# Mutations at the interface of a nanobody with a bacterial acylphosphatase

The target is a bacterial acylphosphatase.

Target sequence: MITRFRLHIQGKVQGVFYRKSAQIHALSLNLKGWVRNLPDGSVEAEIEGDPEACQAMIQWCRQGPPMAQIRDVAVEEIPVCGDTQFIVRK

Starting nanobody, numbered sequentially along the chain: QVKLEESGGGLVQAGGSLRLSCAASERTATIRAMAWFRQAPGAEREFVAVITWKDDSTYYADSVKGRFTISRDNAKVTVYLQMNNLKREDTAVYFCAVFVLRRSGGLYNSEEYWGQGTQVTVSS

All structures and binding outcomes described here come from computation rather than measurement.

## CDR3 and the target's helices

The first design carries L107K, at a CDR3 leucine that only grazes target Gln55. Predicted binding is essentially unchanged, and the starting nanobody remains the parent. The lysine finds no lasting partner, although binder Arg32 gains a hydrogen bond to the backbone of target Ser28. Position 107 probably lies too far out to matter much.

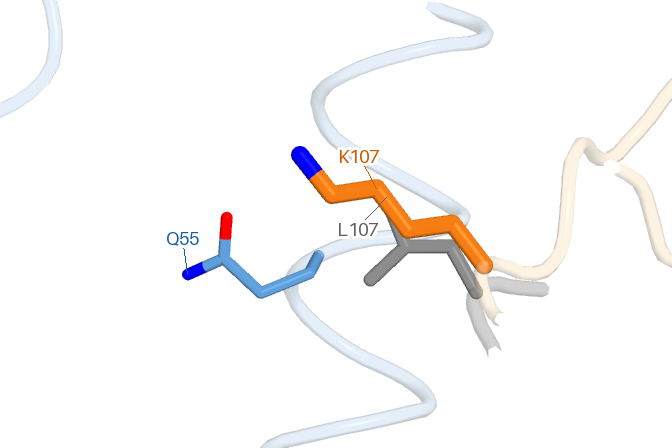
L107K near target Gln55, with the old side chain in gray, the new one in orange and the target's residue in blue. Throughout, dashed lines are the polar contacts of just the one model drawn; only those that persist from model to model count as bonds in the text.

E112S shortens a CDR3 glutamate that hydrogen-bonds to target His25 and rests against Pro65. The mutation is predicted to weaken binding greatly and is discarded. The model no longer places the nanobody with confidence. Serine can form hydrogen bonds, but it presumably lacks the reach or charge needed here.

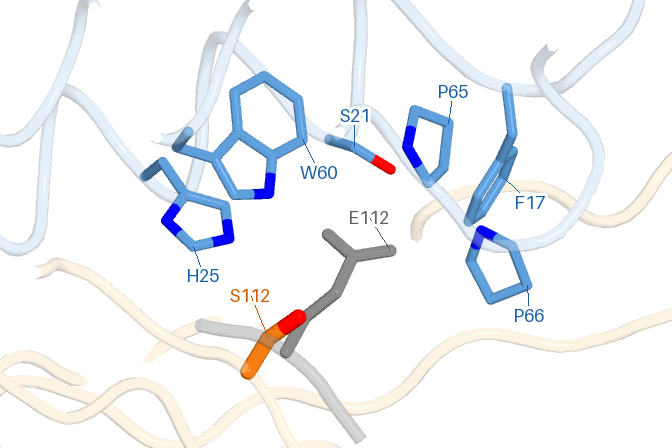
E112S with target Phe17, Ser21, His25, Trp60, Pro65 and Pro66.

Y108L replaces a CDR3 tyrosine lying against target Glu52. The modelled interface improves greatly, and this design becomes the parent. Leu108 touches both Glu52 and Ala56 on the target, while binder Arg103 forms a new salt bridge with Glu52. The smaller aliphatic side chain may fit the helix more closely and leave room for the arginine.

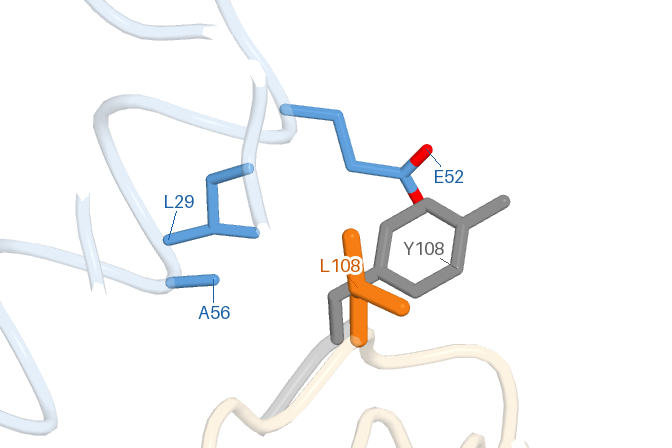
Y108L with target Leu29, Glu52 and Ala56.

F99S removes a CDR3 aromatic ring that sits on target Ile24 and His25. By the model, this design is far less likely to bind, and it is dropped. The nanobody adopts a different pose, with Ser99 beside target Gly15 and Phe17. A small polar residue probably cannot supply the nonpolar contact that holds the original arrangement.

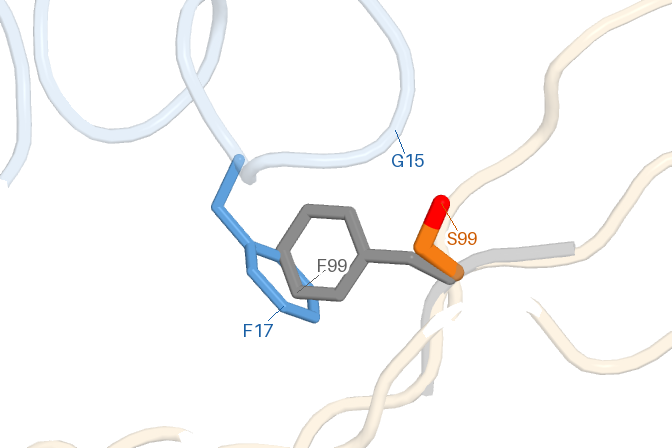
F99S with target Gly15 and Phe17, the old binder superposed on the new pose.

## The loops around target Ile24, His25 and Ser28

V50I/L101Q/L108I alters three aliphatic residues: Val50 in CDR2 touches target Ile24, while in CDR3 Leu101 touches target Leu29 and Leu108 meets target Glu52 and Ala56. The predicted effect is strongly negative, so the parent stays. Ile108 keeps the same partners, but Gln101 has no stable contact and Ile50 moves to target Leu27 and Ser28. As the pose shifts, framework Phe37 and Arg45 leave target Phe17, despite some new contacts elsewhere. Losing the nonpolar contact at 101 is a plausible cause, though the three mutations cannot be separated.

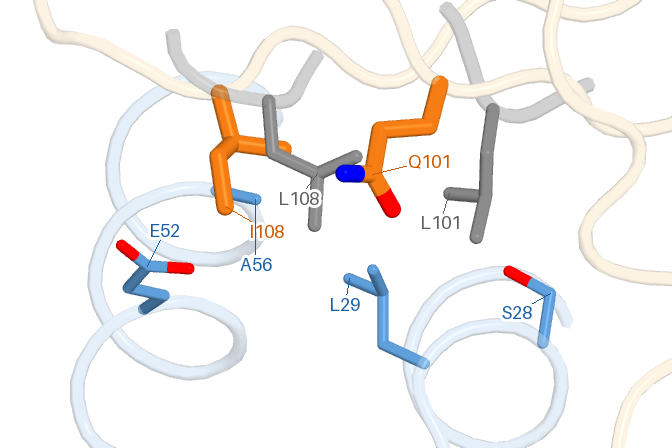
L108I and L101Q with target Ser28, Leu29, Glu52 and Ala56.

K54S changes a CDR2 lysine that has no persistent contact with the target. Predicted binding stays about level, and the parent is retained. Serine is equally uninvolved, suggesting that neither length nor charge matters much here.

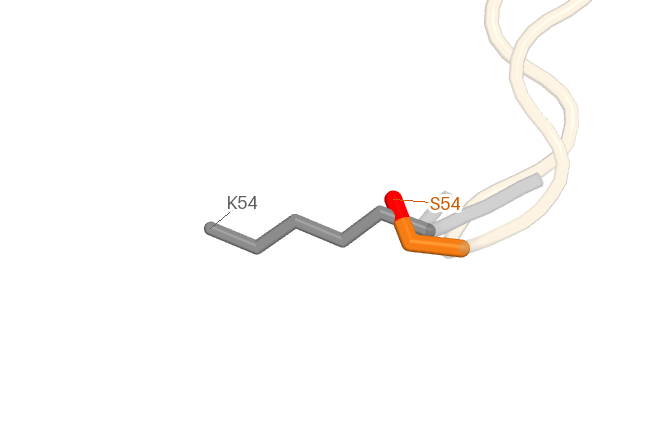
K54S, with no target residue near enough to be drawn.

In CDR1, R32H replaces an arginine that leans on target Ser28. The mutation is predicted to destabilize the complex severely and is not kept. Yet His32 hydrogen-bonds to the backbone of Ser28 and touches both that residue and target Leu29. These contacts do not explain the loss, a reminder that more contacts need not make a better design.

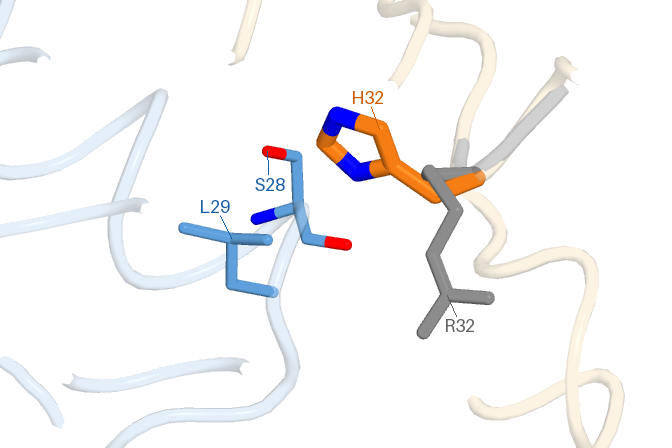
R32H with target Ser28 and Leu29, the old binder superposed on the new pose.

E112M acts on the CDR3 glutamate, which in the current parent hydrogen-bonds to target His25 and Trp60 and touches Pro65. The modelled interface deteriorates sharply, and the parent stands. Met112 merely rests on target Ser21, with both hydrogen bonds gone. Together with the serine result, this suggests that length and polarity are needed in combination, as the glutamate provides them.

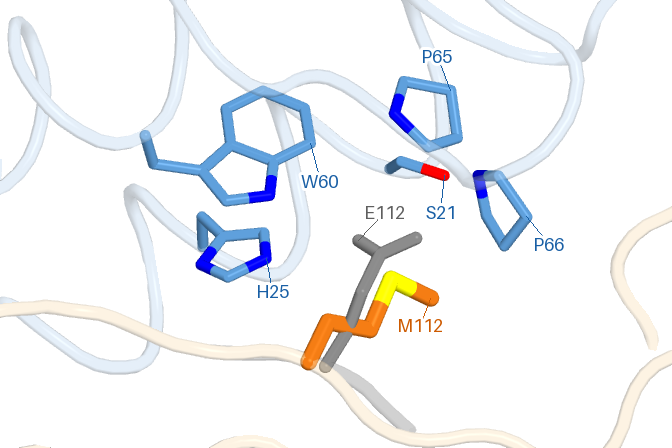
E112M with target Ser21, His25, Trp60, Pro65 and Pro66.

The next design is I31V/V50F/K54S. Ile31 in CDR1 and Lys54 in CDR2 make no lasting target contact, whereas Val50 touches target Ile24. The combination is predicted to strengthen binding and becomes the parent. Phe50 spans target Ile24 and Leu27, about one helical turn apart, while Val31 and Ser54 stay out of contact. Wider coverage of this hydrophobic patch is the likeliest explanation, particularly as K54S alone is neutral, but no design isolates V50F.

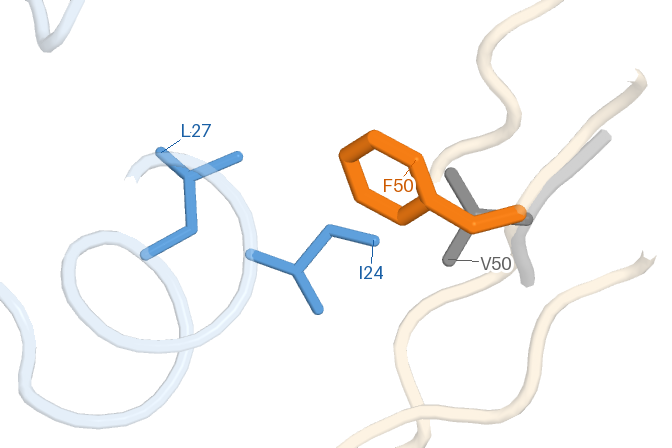
V50F with target Ile24 and Leu27.

F99V puts a smaller side chain in place of the CDR3 ring on target Ile24 and His25. The predicted effect is about neutral, and the parent keeps Phe99. Valine holds both contacts, while binder Phe37 gains one with target Ile24 and binder Phe50 one with target Gln23. Set against the serine result, this suggests that position 99 needs hydrophobic character more than an aromatic ring.

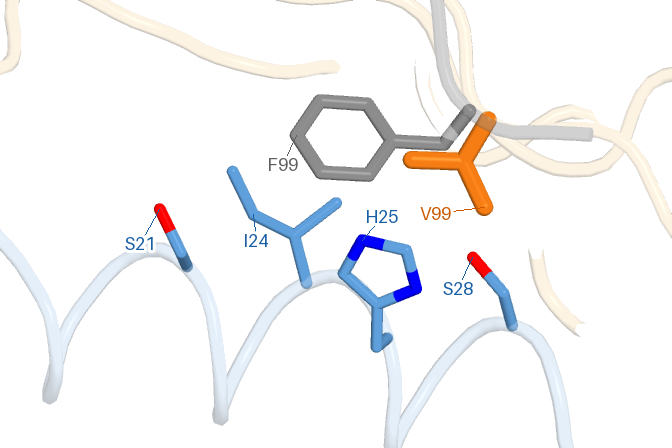
F99V with target Ser21, Ile24, His25 and Ser28.

## CDR2 and the margins of the site

T52L changes a CDR2 threonine that touches target Leu27 in the starting design but no longer does so reliably in the parent. By the model, the mutant is more likely to bind, and it takes over as parent. Leu52 packs against Leu27, probably because its longer nonpolar side chain closes a gap that threonine leaves open.

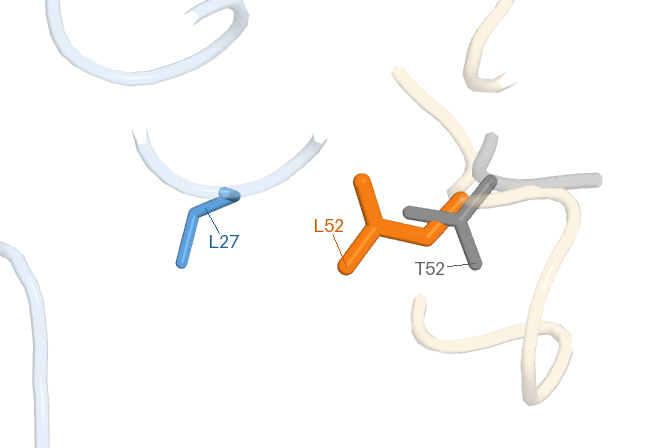
T52L with target Leu27.

L108Y restores the original tyrosine where the binder's leucine meets target Glu52 and Ala56. This is predicted to weaken binding, so leucine stays. The tyrosine touches only Glu52, binder Arg103 loses its salt bridge, and binder Ser110 loses contact with target Leu29. The reversal supports the inference that the bulky ring keeps neighbouring CDR3 residues from settling on the target.

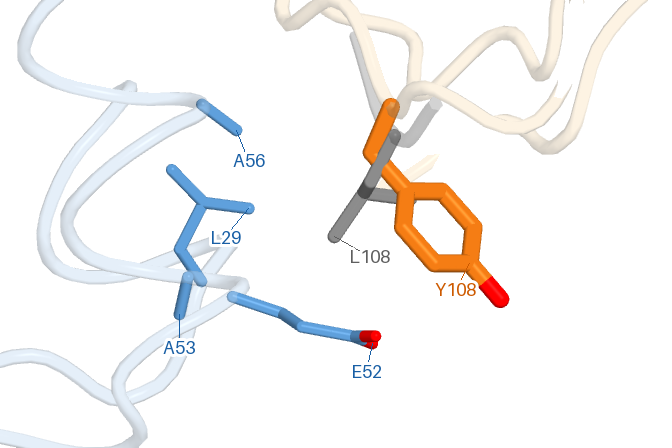
L108Y with target Leu29, Glu52, Ala53 and Ala56.

A33K lengthens a CDR1 alanine that just brushes target Ile24 and Ser28. The predicted effect is heavily negative, and the mutation is rejected. No reliable pose emerges. The alanine probably occupies a tight, partly nonpolar space that cannot accept a long charged chain.

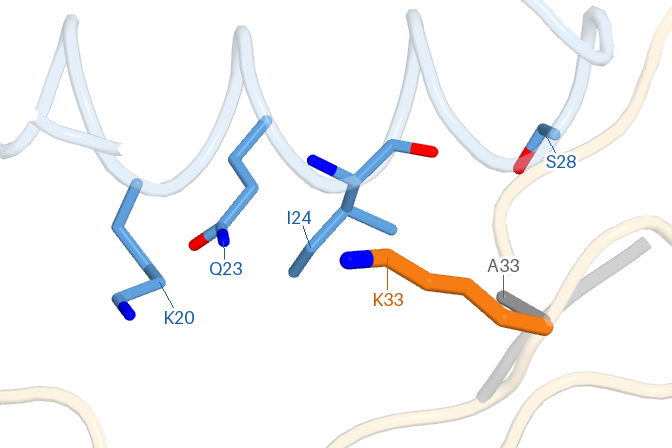
A33K with target Lys20, Gln23, Ile24 and Ser28, the variant superposed on the earlier design's pose.

D56N removes the charge from a CDR2 aspartate with no regular target partner. The modelled interface is about as good as before, and the parent is unchanged. Asn56 also remains out of contact, so this charge appears to contribute little.

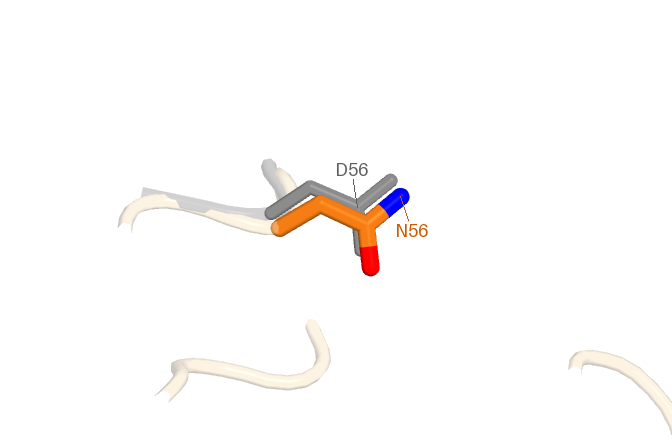
D56N, with no target residue within drawing range.

Y59N replaces a CDR2 tyrosine that now makes only glancing contact with target Leu27. Predicted binding hardly moves, and the parent keeps its tyrosine. Asn59 only skims target Lys20. With binder Phe50 and Leu52 already covering Leu27, the ring may be dispensable.

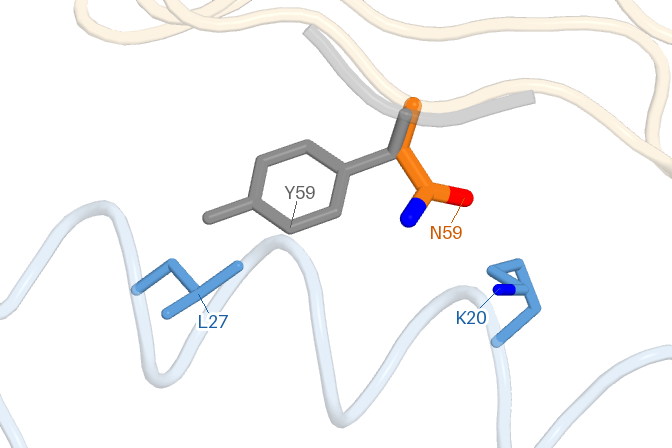
Y59N with target Lys20 and Leu27.

## The surface around target Leu27 and Leu29

F50D/L52Y/L101V changes three hydrophobic contacts of the binder: Phe50 on target Ile24 and Leu27, Leu52 on target Leu27, and Leu101 on target Leu29. The design is predicted to destabilize the complex greatly and is set aside. Asp50 forms a salt bridge with target Lys20, Tyr52 covers Ile24 and Leu27, and Val101 still reaches Leu29. Placing a carboxylate beside a hydrophobic patch may cost more than the salt bridge returns, although either of the other mutations could share the blame.

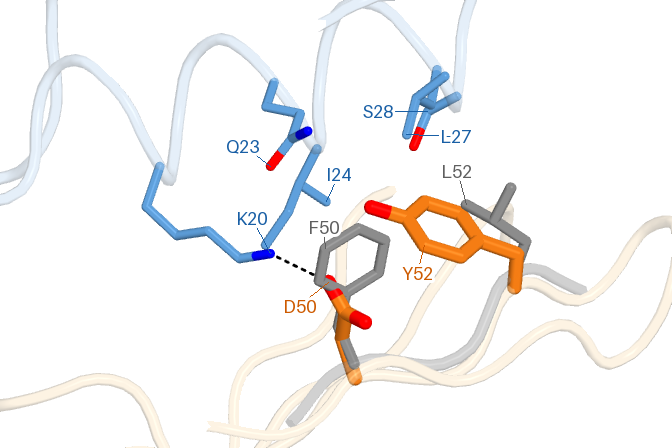
F50D and L52Y with target Lys20, Gln23, Ile24, Leu27 and Ser28.

L101Y enlarges the CDR3 leucine that rests on target Leu29. The modelled interface deteriorates greatly, and the leucine is retained. Tyr101 touches target Ser28 and Leu29 and hydrogen-bonds to the backbone of both, so the contacts alone do not account for the result. The ring may be too bulky for this site.

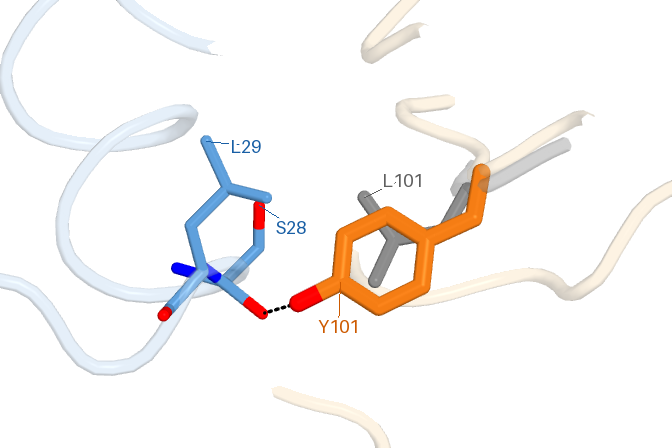
L101Y with target Ser28 and Leu29.

L52R/R103L/S110D spans CDR2 and CDR3. In the parent, Leu52 touches target Leu27, Arg103 pairs with target Glu52, and Ser110 hydrogen-bonds to target His25 while touching Leu29. By the model, binding becomes far less likely, and the design is abandoned. The nanobody has no well-defined placement. The mutations remove the salt bridge partner and put charges next to two target leucines; any of these could be responsible.

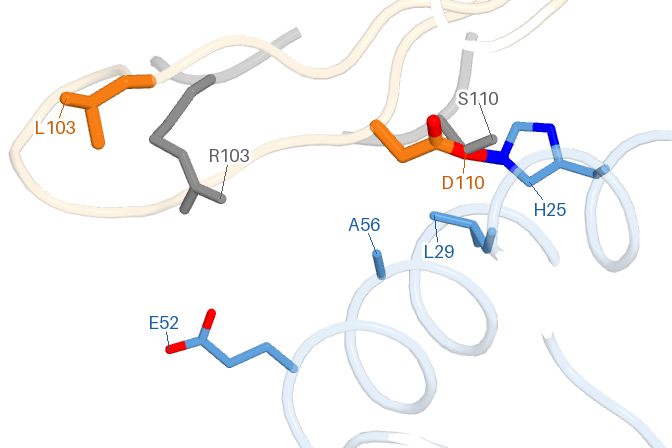
S110D and R103L with target His25, Leu29, Glu52 and Ala56.

L52V shortens the CDR2 leucine that lies on target Leu27. The predicted effect is negative, so the parent is kept. Val52 makes no stable contact, much like the similarly shaped threonine before it. Hydrophobicity alone therefore seems insufficient without the length to reach Leu27.

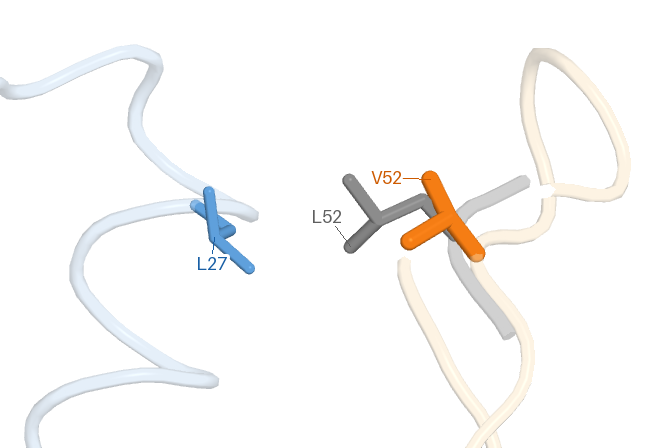
L52V with target Leu27.

## What the target asks of a binder

The best design overall carries I31V/V50F/T52L/K54S/Y108L. It has a confidently modelled interface and is predicted to bind far more strongly than the starting nanobody.

Final sequence: QVKLEESGGGLVQAGGSLRLSCAASERTATVRAMAWFRQAPGAEREFVAFILWSDDSTYYADSVKGRFTISRDNAKVTVYLQMNNLKREDTAVYFCAVFVLRRSGGLLNSEEYWGQGTQVTVSS

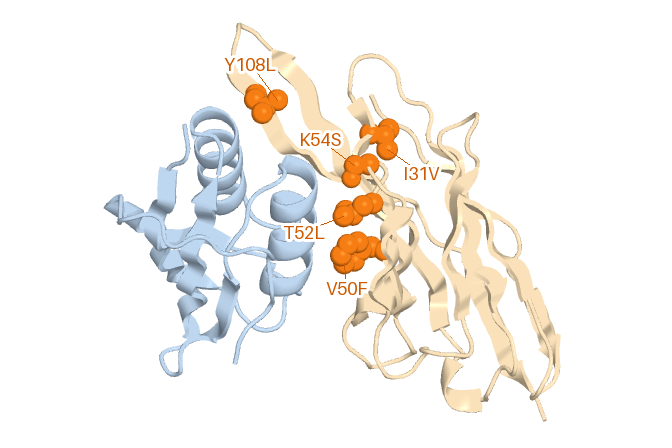
The whole final complex, with the target in pale blue, the binder in pale orange and the side chains that differ from the start as orange spheres.

The predictions favor nonpolar coverage of target Ile24, Leu27 and Leu29. On the binder, this means phenylalanine at 50 (though it was never tested alone), the reach of leucine at 52, a hydrophobic residue such as phenylalanine or valine at 99, and leucine at 101. Leucine is also preferred to tyrosine at 108, where it meets target Ala56 and accompanies the salt bridge from binder Arg103 to target Glu52.

The favored polar contacts centre on target His25, which hydrogen-bonds to binder Ser110 and Glu112; the glutamate also bonds to target Trp60. Binder Arg32 is best retained against target Ser28. Framework Phe37, Arg45, Phe47 and Trp114 together cover target Phe17, Lys20 and Pro66, but no mutation tests their contribution. Binder positions 54, 56, 59 and 107 tolerate the substitutions tried.

The predictions argue against lysine in place of the small Ala33, histidine at 32, serine at 99, tyrosine at 101, short branched residues at 52, and loss of the carboxylate at 112. Less certainly, since the evidence comes from combined mutations, they also disfavor charged residues facing the target's hydrophobic patch, even where a new salt bridge can form.